# Designing a minibinder for a GIY-YIG domain-containing protein

The target is a bacterial GIY-YIG domain-containing protein.

Target sequence: MSYKLNFDKPLEFKPQYFKGLSGVVGIYFIFMKKKKVTYPFRDSKLIYIGMSEKKTNSIASRLSDHYNGKSSNLGLQNYQKITDLMFTYLNFSIIQSIWKYRIEDFESYLLLDFVREFGVYPICNNKTGFPELGEGYEGIVTVDWNYFN

Starting binder: SEEAALERGLSPRRRKAARDFRAAMRRLRALARRKGVDIMSLYADEEQHIIRRIATGDEDELEVVLERRRQQVSFLRQLLAGLDSPDEVELNLG

The predicted pose of the binder on its target:
């Protein structure tokens, strides 16, 4: 059995949308509202894939830190200055019945899938090399990268 | 009960939202039982967290909290309906 996840509607990257995500762990996706990055194989609005594995440092906290310039992510800070950003997320509490591995394994899986489709990591992830993924993860859960077209 | 006491202090909108969510989750638990699927216990904690946020959250967080409620119900409905599919289940969070 395999699963394809289609994202919910995008939310503006604004504090009013972060607070309701207090206590949520999972994967979050930050992207530009109207602009694209030219990646090696294919364009995308997506600039960052982030993860929260602790309810005490939830998606809400992580998004707030990025928004307020409290994270060490210079790329996100600079993109935020020059364009409107949006976000979406995958709440791990919701999808845990279809992904029996750790959330950090899911993050690595999504990063590998992005690299395969686009040629490099998202521009603000500041990451190189190939994600290492154990056998047996292939095709269990996929996301629709066209969401960020 | 504690739930009843919390509901008595809520606006009509918040009270309806909490009640509708509990009712939807009860129907999903019944559906899971009919299909012989034992996944619903994984969602009990999230259900309670969402209800608490509906009851006690600020107005500026409520839109997202209600969307979390909708996402959970929609995801489970689609998952349980799709378990008879031979190969792939498409799950829309929107």
């Amino acid at each position: 059995m395999s699963y394809k996840l289609n994202f919910d509607k995008p939310l503006e990257f604004k504090p009013q949308y972060f607070k309701g995500l207090s206590g949520v762990v999972g994967i979050y996706f930050i992207f530009m509202k109207k602009k694209k990055v030219t990646y090696p194989f294919r364009d995308s609005k997506l600039i960052y894939i982030g993860m929260s594995e602790k309810k005490t440092n939830s998606i809400a906290s992580r998004l707030s830190d990025h928004y307020n310039g409290k994270s060490s992510n210079l790329g996100l800070q600079n993109y935020q200055k020059i364009t409107d950003l949006m976000f979406t997320y995958l709440n791990f509490s919701i999808i845990q019945s279809i992904w029996k591995y750790r959330i950090e394994d899911f993050e690595s899986y999504l990063l590998l899938d992005f690299v395969r489709e686009f040629g490099v990591y998202p521009i603000c992830n500041n990451k190189t090399g190939f994600p290492e993924l154990g056998e047996g993860y292939e095709g269990i859960v996929t996301v629709d990268w066209n969401y960020f077209n | 009960s504690e739930e009843a006491a919390l509901e008595r202090g809520l606006s009509p909108r918040r009270r309806k939202a909490a009640r509708d969510f509990r009712a939807a989750m009860r129907r999903l638990r019944a559906l899971a039982r009919r299909k012989g699927v034992d996944i619903m216990s994984l969602y009990a904690d999230e259900e309670q967290h969402i209800i608490r946020r509906i009851a006690t959250g600020d107005e500026d967080e409520l839109e997202v909290v209600l969307e979390r409620r909708r996402q959970q119900v929609s995801f489970l409905r689609q998952l349980l309906a799709g378990l008879d599919s031979p190969d792939e289940v498409e799950l829309n969070l929107g």

All structures and effects on binding here are computed estimates rather than measurements.

## Tyr43Trp and Val89Ala

Problem: What verdict would you give changing the starting binder's tyrosine 43 to tryptophan and valine 89 to alanine?

Solution: Unfavourable; predicted binding drops sharply. Binder Tyr43 packs against and hydrogen-bonds to target Ile94 and Ser97. Val89, on the binder strand that pairs with the target's first strand, touches target Met1 and Tyr3. Tryptophan lacks the hydroxyl and alanine offers less surface, so either could hurt, but the mutant cannot be placed reliably. The starting design remains the parent.

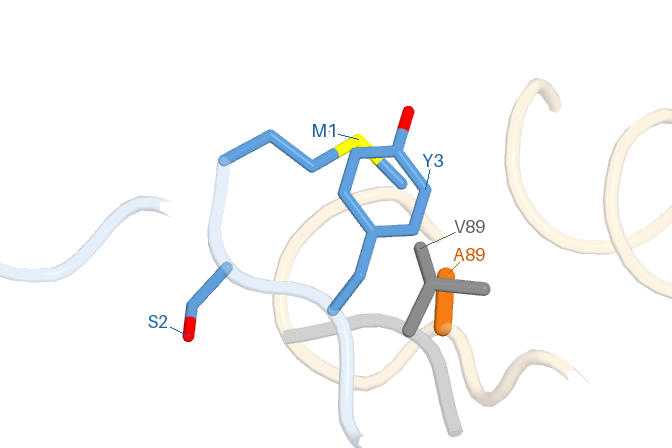
Valine 89 to alanine, with the old side chain gray, the new one orange, and target Met1, Ser2 and Tyr3 blue. The close-ups each come from a single predicted structure, whose polar contacts are dashed; the text goes by what most predictions agree on, which may be fewer bonds.

## Leu42Ser, Val64Trp and Val89Asn

Problem: What do leucine 42 to serine, valine 64 to tryptophan and valine 89 to asparagine mean for target engagement?

Solution: Probably much weaker engagement, with no dependable model of the complex. In the parent, Leu42 on helix 3 lies against target Gln96 and Ser97, and Val64 on helix 4 against target Tyr17, Gly20 and Leu21. Tryptophan may be too bulky there, while serine and asparagine make two hydrophobic contact points polar.

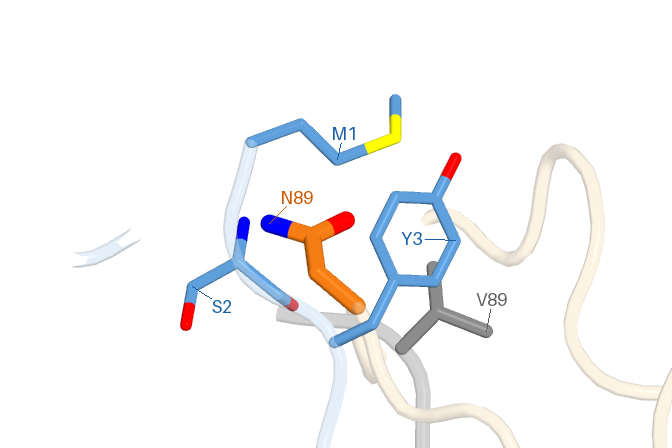
Valine 89 to asparagine, beside target Met1, Ser2 and Tyr3.

## Glu46Tyr, Glu61Asp and Glu88Asn

Problem: Is binding impaired by glutamate 46 to tyrosine, glutamate 61 to aspartate and glutamate 88 to asparagine?

Solution: Yes, severely in the prediction. The parent's Glu46 hydrogen-bonds to target Asn91, its Glu61 rests on target Lys19, and its Glu88 only grazes the target. A large ring or a shorter acid could disturb the first two contacts, though the mutant's placement is too uncertain to tell.

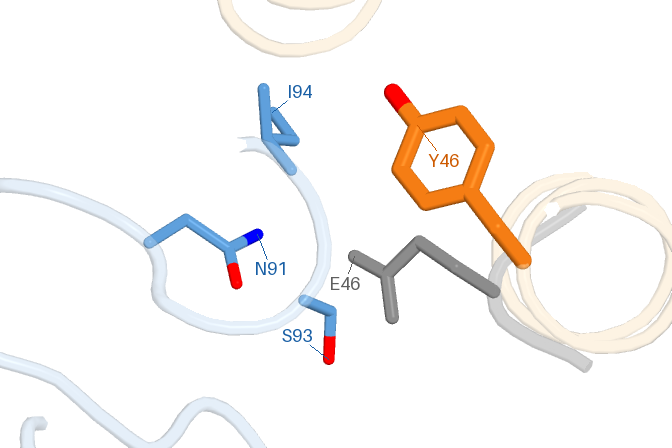
Glutamate 46 to tyrosine, overlaid on the parent's pose near target Asn91, Ser93 and Ile94.

## Asp60Glu, Val65Ile and Asp87Glu

Problem: What happens to binding with aspartate 60 to glutamate, valine 65 to isoleucine and aspartate 87 to glutamate?

Solution: It likely falls steeply, and no convincing complex emerges. Binder Asp60 forms a salt bridge with target Lys19, binder Val65 sits against target Gly20, and binder Asp87 hydrogen-bonds through its backbone to target Ser2. Each substitution adds just one carbon, and these contacts do not explain so large a loss.

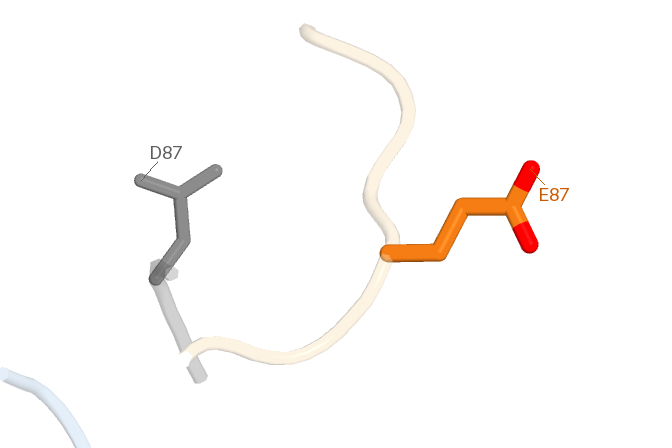
Aspartate 87 to glutamate, overlaid on the parent's pose, with no target residue close enough to draw.

## Arg68Lys and Asn92Thr

Problem: How would you judge arginine 68 to lysine with asparagine 92 to threonine?

Solution: Unfavourable; computed binding goes far down. Binder Arg68 hydrogen-bonds to the backbone of target Gly20 and lies across Leu21 and Val24. Lysine keeps the charge but only brushes the target, suggesting that arginine's reach and guanidinium group matter. However, binder Thr92 also loses asparagine's hydrogen bond to target Asn6, and binder Glu46 loses its bond to target Asn91.

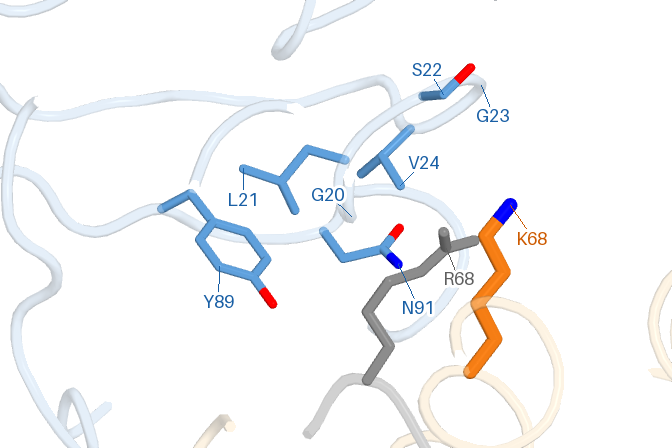
Arginine 68 to lysine, among target Gly20, Leu21, Ser22 and Val24.

## Arg69Leu, Leu83Tyr and Pro86Gly

Problem: Can you predict the consequence of arginine 69 to leucine, leucine 83 to tyrosine and proline 86 to glycine?

Solution: Probably stronger engagement, and this mutant becomes the parent. None of these positions makes firm target contact before or after, so the benefit seems indirect; glycine might relax the loop leading into the binder's strand.

Elsewhere, binder Glu67 gains a salt bridge to target Lys9, and binder Gln71 and Glu88 settle against target Tyr89 and Tyr3, respectively. Binder Asp60 gives up its salt bridge, and Asp87 its hydrogen bonds.

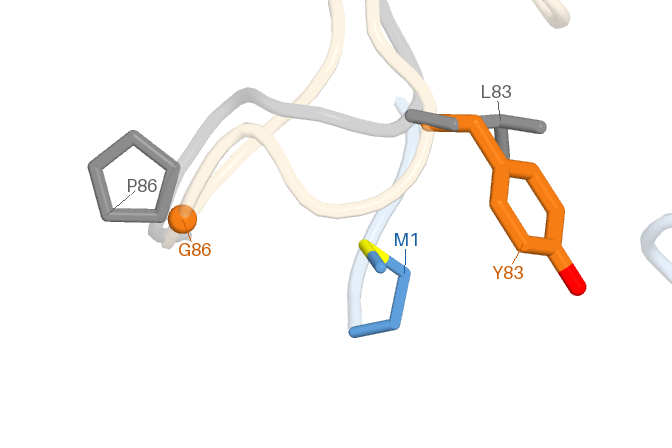
Leucine 83 to tyrosine and proline 86 to glycine, near target Met1.

## Leu42Ile, Leu91Phe and Leu93Phe

Problem: Does binding suffer from leucine 42 to isoleucine, leucine 91 to phenylalanine and leucine 93 to phenylalanine?

Solution: Yes, it is predicted to suffer badly. Binder Ile42 keeps leucine's contacts, and Phe91 additionally reaches target Ile98. Yet binder position 93 loses its backbone hydrogen bond to target Asn6, and binder Leu79 comes off target Tyr3. The larger rings may strain the fit around the paired strands.

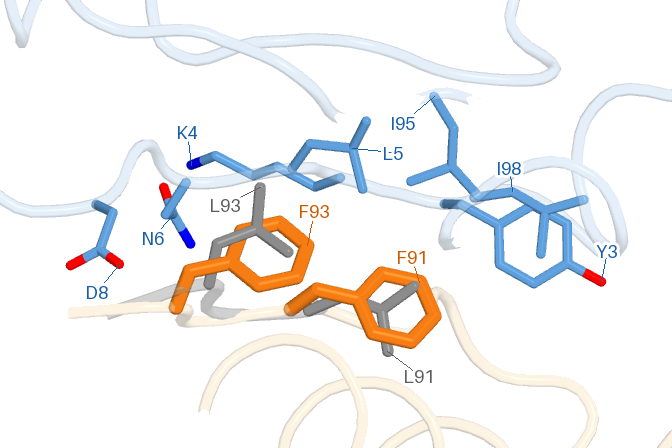
Leucines 91 and 93 to phenylalanine, with target Tyr3, Leu5, Asn6, Asp8 and Ile98.

## Glu67Arg and Ser74Arg

Problem: What happens to binding with glutamate 67 to arginine and serine 74 to arginine?

Solution: It likely goes up, and both substitutions pass into the new parent. Glu67, on binder helix 4, pairs with target Lys9 but sits near the like-charged Asp8. Arginine turns that repulsion into a salt bridge, packs against target Asp8 and Leu11, and hydrogen-bonds to the Lys9 backbone. Binder Arg74 makes no lasting target contact, so Arg67 is the more plausible contributor, although it is not tested alone.

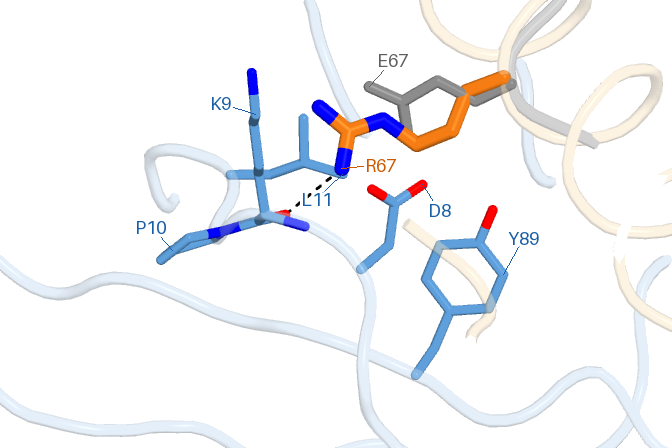
Glutamate 67 to arginine, beside target Asp8, Lys9 and Leu11.

## Asp87Gly, Leu91Phe and Leu93Phe

Problem: What is your verdict on aspartate 87 to glycine with leucines 91 and 93 to phenylalanine?

Solution: Unfavourable; modelled binding is far weaker. Binder positions 87 and 91 keep their contacts, while Phe93 nestles among target Leu5, Phe7, Leu90, Ile94 and Ile95. Meanwhile, binder Arg67 loses its salt bridge to target Asp8, which pairs with binder Arg74 instead, and binder Gln72 leaves target Ile94. The added packing may come at the expense of helix 4.

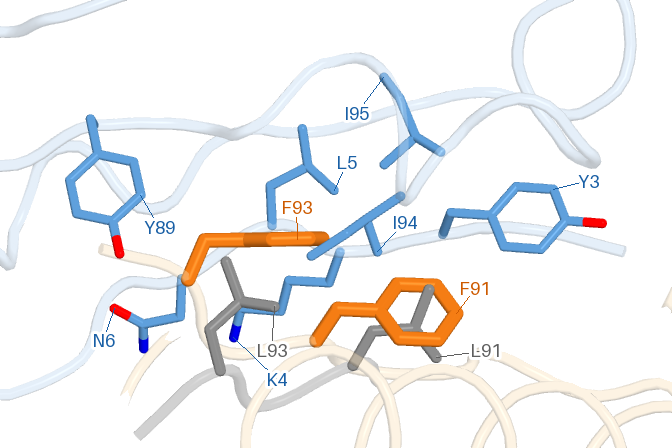
Leucines 91 and 93 to phenylalanine, with target Tyr3, Leu5, Ile94 and Ile95.

## Asp60Ala and Leu91Phe

Problem: How should engagement respond to aspartate 60 to alanine and leucine 91 to phenylalanine?

Solution: It probably weakens greatly. Binder Ala60 meets target Gln16 and Tyr17, where aspartate has little contact. Binder Phe91, however, loses both leucine's packing against target Tyr3 and Leu5 and its backbone pairing with Lys4 and Asn6. Binder Arg67 also loses its salt bridge, suggesting that the whole binder shifts.

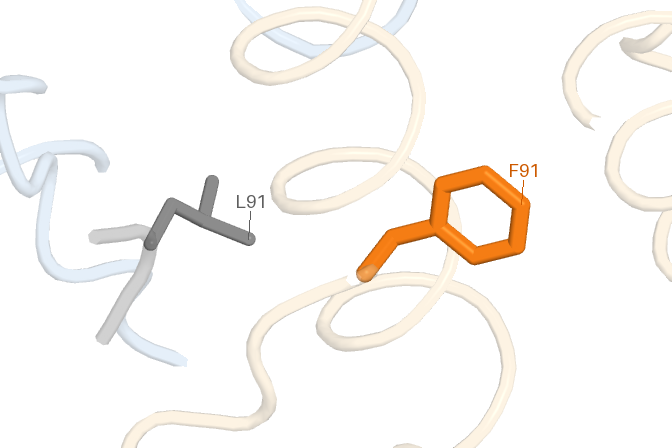
Leucine 91 to phenylalanine, with the parent overlaid on the mutant's pose and no target residue within drawing range.

## Asp60Ala and Glu90Val

Problem: Is binding impaired by aspartate 60 to alanine and glutamate 90 to valine?

Solution: Yes, it is expected to weaken. Binder Glu90 lies along target Lys4, which valine merely skims, and binder Ala60 lacks aspartate's faint contact with target Lys19. Removing acids near two lysines may cost electrostatic attraction.

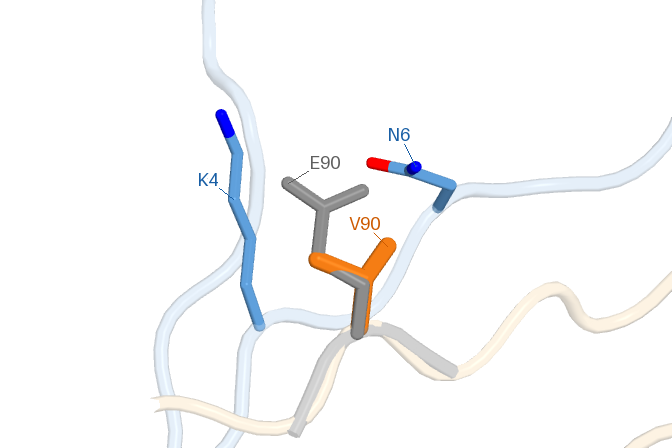
Glutamate 90 to valine, beside target Lys4 and Asn6.

## Ile39Leu, Glu90Val and Leu93Phe

Problem: Where does binding go with isoleucine 39 to leucine, glutamate 90 to valine and leucine 93 to phenylalanine?

Solution: Likely a long way down. In the parent, these positions respectively touch target Ser97, rest on Lys4 and pair with the Asn6 backbone. Both a loop contact and the strand region are thus altered, and without a trustworthy bound structure the cause stays open.

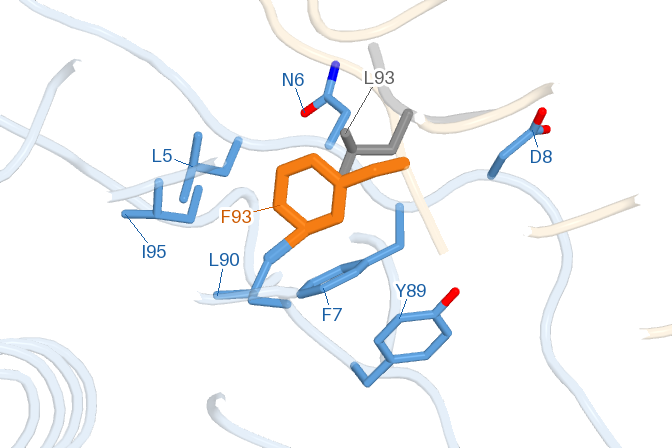
Leucine 93 to phenylalanine, near target Leu5, Asn6, Phe7 and Asp8.

## Ile39Gly, Arg68Gln and Phe75Asp

Problem: How would you rate isoleucine 39 to glycine, arginine 68 to glutamine and phenylalanine 75 to aspartate?

Solution: Unfavourable; predicted binding plunges, leaving the binder's position unresolved. Binder Phe75 covers target Leu5, Ile94, Ile95 and Ile98, a hydrophobic patch that should suit a charged aspartate poorly. Glycine also removes a side chain touching target Ser97, and glutamine may fall short of target Gly20.

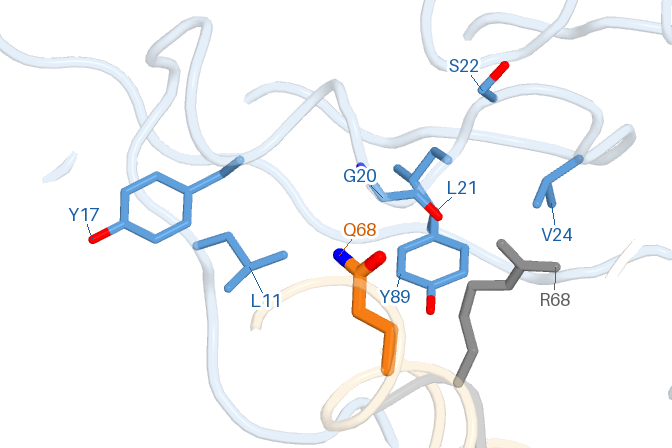
Arginine 68 to glutamine, with target Gly20, Leu21 and Val24.

## Leu93Asn and Gly94Lys

Problem: What consequence do you predict for leucine 93 to asparagine and glycine 94 to lysine?

Solution: Probably far weaker engagement, with no reliable docked arrangement. Binder Leu93 hydrogen-bonds to target Asn6 through the backbone, and binder Gly94 lightly meets target Asn6, Phe7 and Asp8. Lysine might seem a good partner for that aspartate; these sparse contacts leave the loss unexplained.

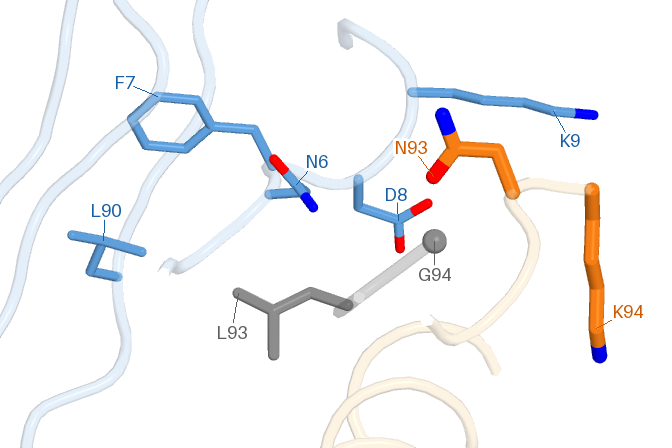
Leucine 93 to asparagine and glycine 94 to lysine, overlaid on the parent's pose near target Asn6, Phe7, Asp8 and Lys9.

## Leu91Phe, Asn92Thr and Leu93Phe

Problem: Is binding harmed by leucine 91 to phenylalanine, asparagine 92 to threonine and leucine 93 to phenylalanine?

Solution: Yes, the predicted harm is large. Both rings gain hydrophobic contacts, but binder Thr92 lacks the hydrogen bond to target Asn6. Binder Arg67 also lets go of target Asp8, and binder Glu90 approaches the like-charged target Asp144. These polar costs may outweigh the packing.

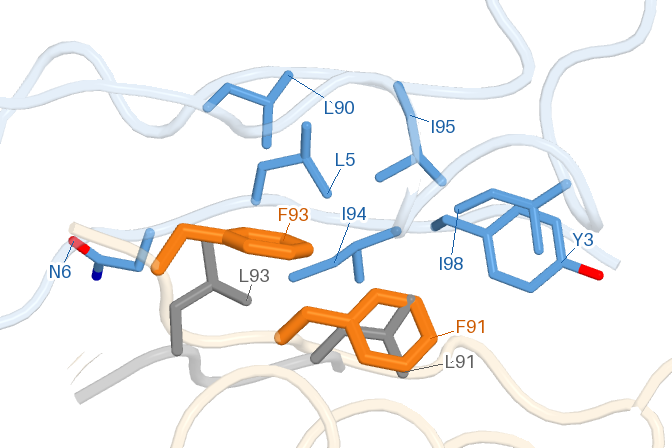
Leucines 91 and 93 to phenylalanine, among target Tyr3, Leu5, Leu90, Ile94, Ile95 and Ile98.

## Ile39Leu, Leu42Met and Gly94Glu

Problem: What becomes of binding with isoleucine 39 to leucine, leucine 42 to methionine and glycine 94 to glutamate?

Solution: It likely drops sharply. Binder Ile39 and Leu42 both rest on target Ser97, where reshaped side chains may fit less well, and the terminal glutamate could repel target Asp8. The modelled complex is too uncertain to distinguish these explanations.

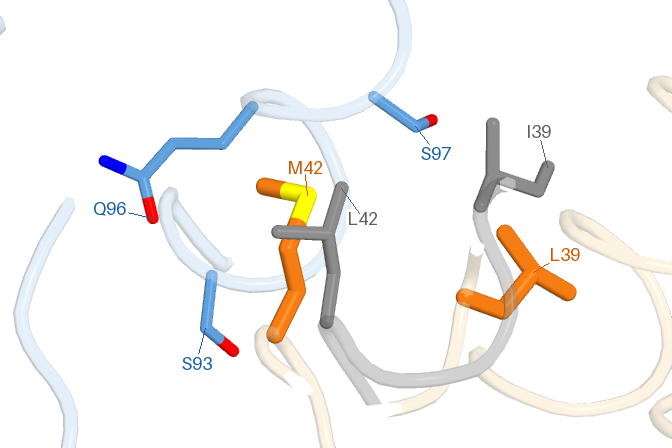
Leucine 42 to methionine and isoleucine 39 to leucine, near target Ser93, Gln96 and Ser97.

## Leu42Ile and Leu91Phe

Problem: What verdict would you give leucine 42 to isoleucine with leucine 91 to phenylalanine?

Solution: Unfavourable; expected binding is much weaker. Both positions retain their contacts, and binder Phe91 adds target Ile98, but binder Ile39, Val65 and Arg67 lose packing against target Ser97, Gly20 and Asp8, respectively. Every mutant containing Phe91 fares far worse than its parent, which suggests that the ring unsettles the wider interface, though it is never tried alone.

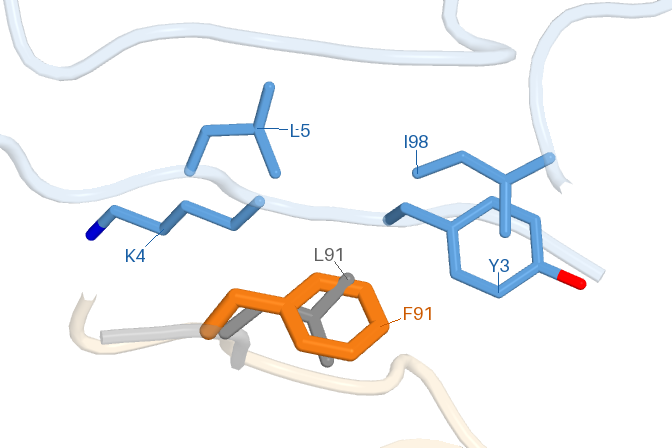
Leucine 91 to phenylalanine, beside target Tyr3, Lys4, Leu5 and Ile98.

## What this target wants from a binder

The best predicted design combines glutamate 67 to arginine, arginine 69 to leucine, serine 74 to arginine, leucine 83 to tyrosine and proline 86 to glycine.

Final binder: SEEAALERGLSPRRRKAARDFRAAMRRLRALARRKGVDIMSLYADEEQHIIRRIATGDEDELEVVLRRLRQQVRFLRQLLAGYDSGDEVELNLG

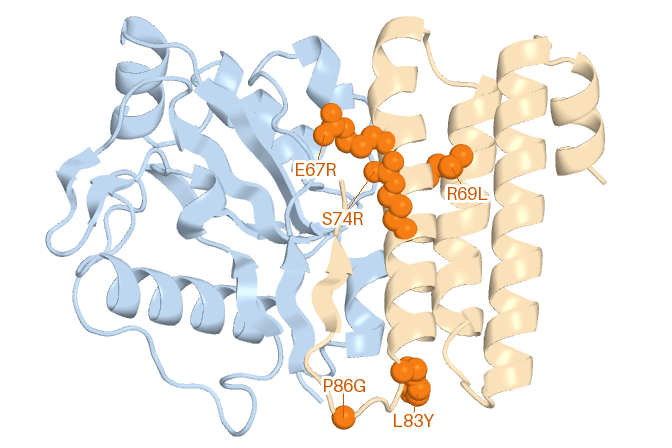
The final complex, with the target pale blue, the binder pale orange and side chains that differ from the start as orange spheres.

The predictions favour a binder strand paired with the target's first strand, carrying aliphatic Val89 and Leu91, acidic Glu90 beside target Lys4, and Asn92 for a hydrogen bond to target Asn6.

On binder helix 4, they favour compact valines at 64 and 65, arginine at 67 for target Asp8, arginine at 68 for the target's Gly20 backbone, and Gln71 for hydrogen bonds to target Asp8 and Tyr89. Binder Phe75 and Leu79 cover the hydrophobic surface around target Ile98, while Tyr43 and Glu46 supply hydrogen bonds from binder helix 3.

The predictions discourage phenylalanine at binder positions 91 and 93, charged replacements for Gly94, and polar residues at hydrophobic contacts. Because every mutant combines substitutions, these preferences remain inferences, but they point to preserving the strand pairing and polar contacts before adding bulk.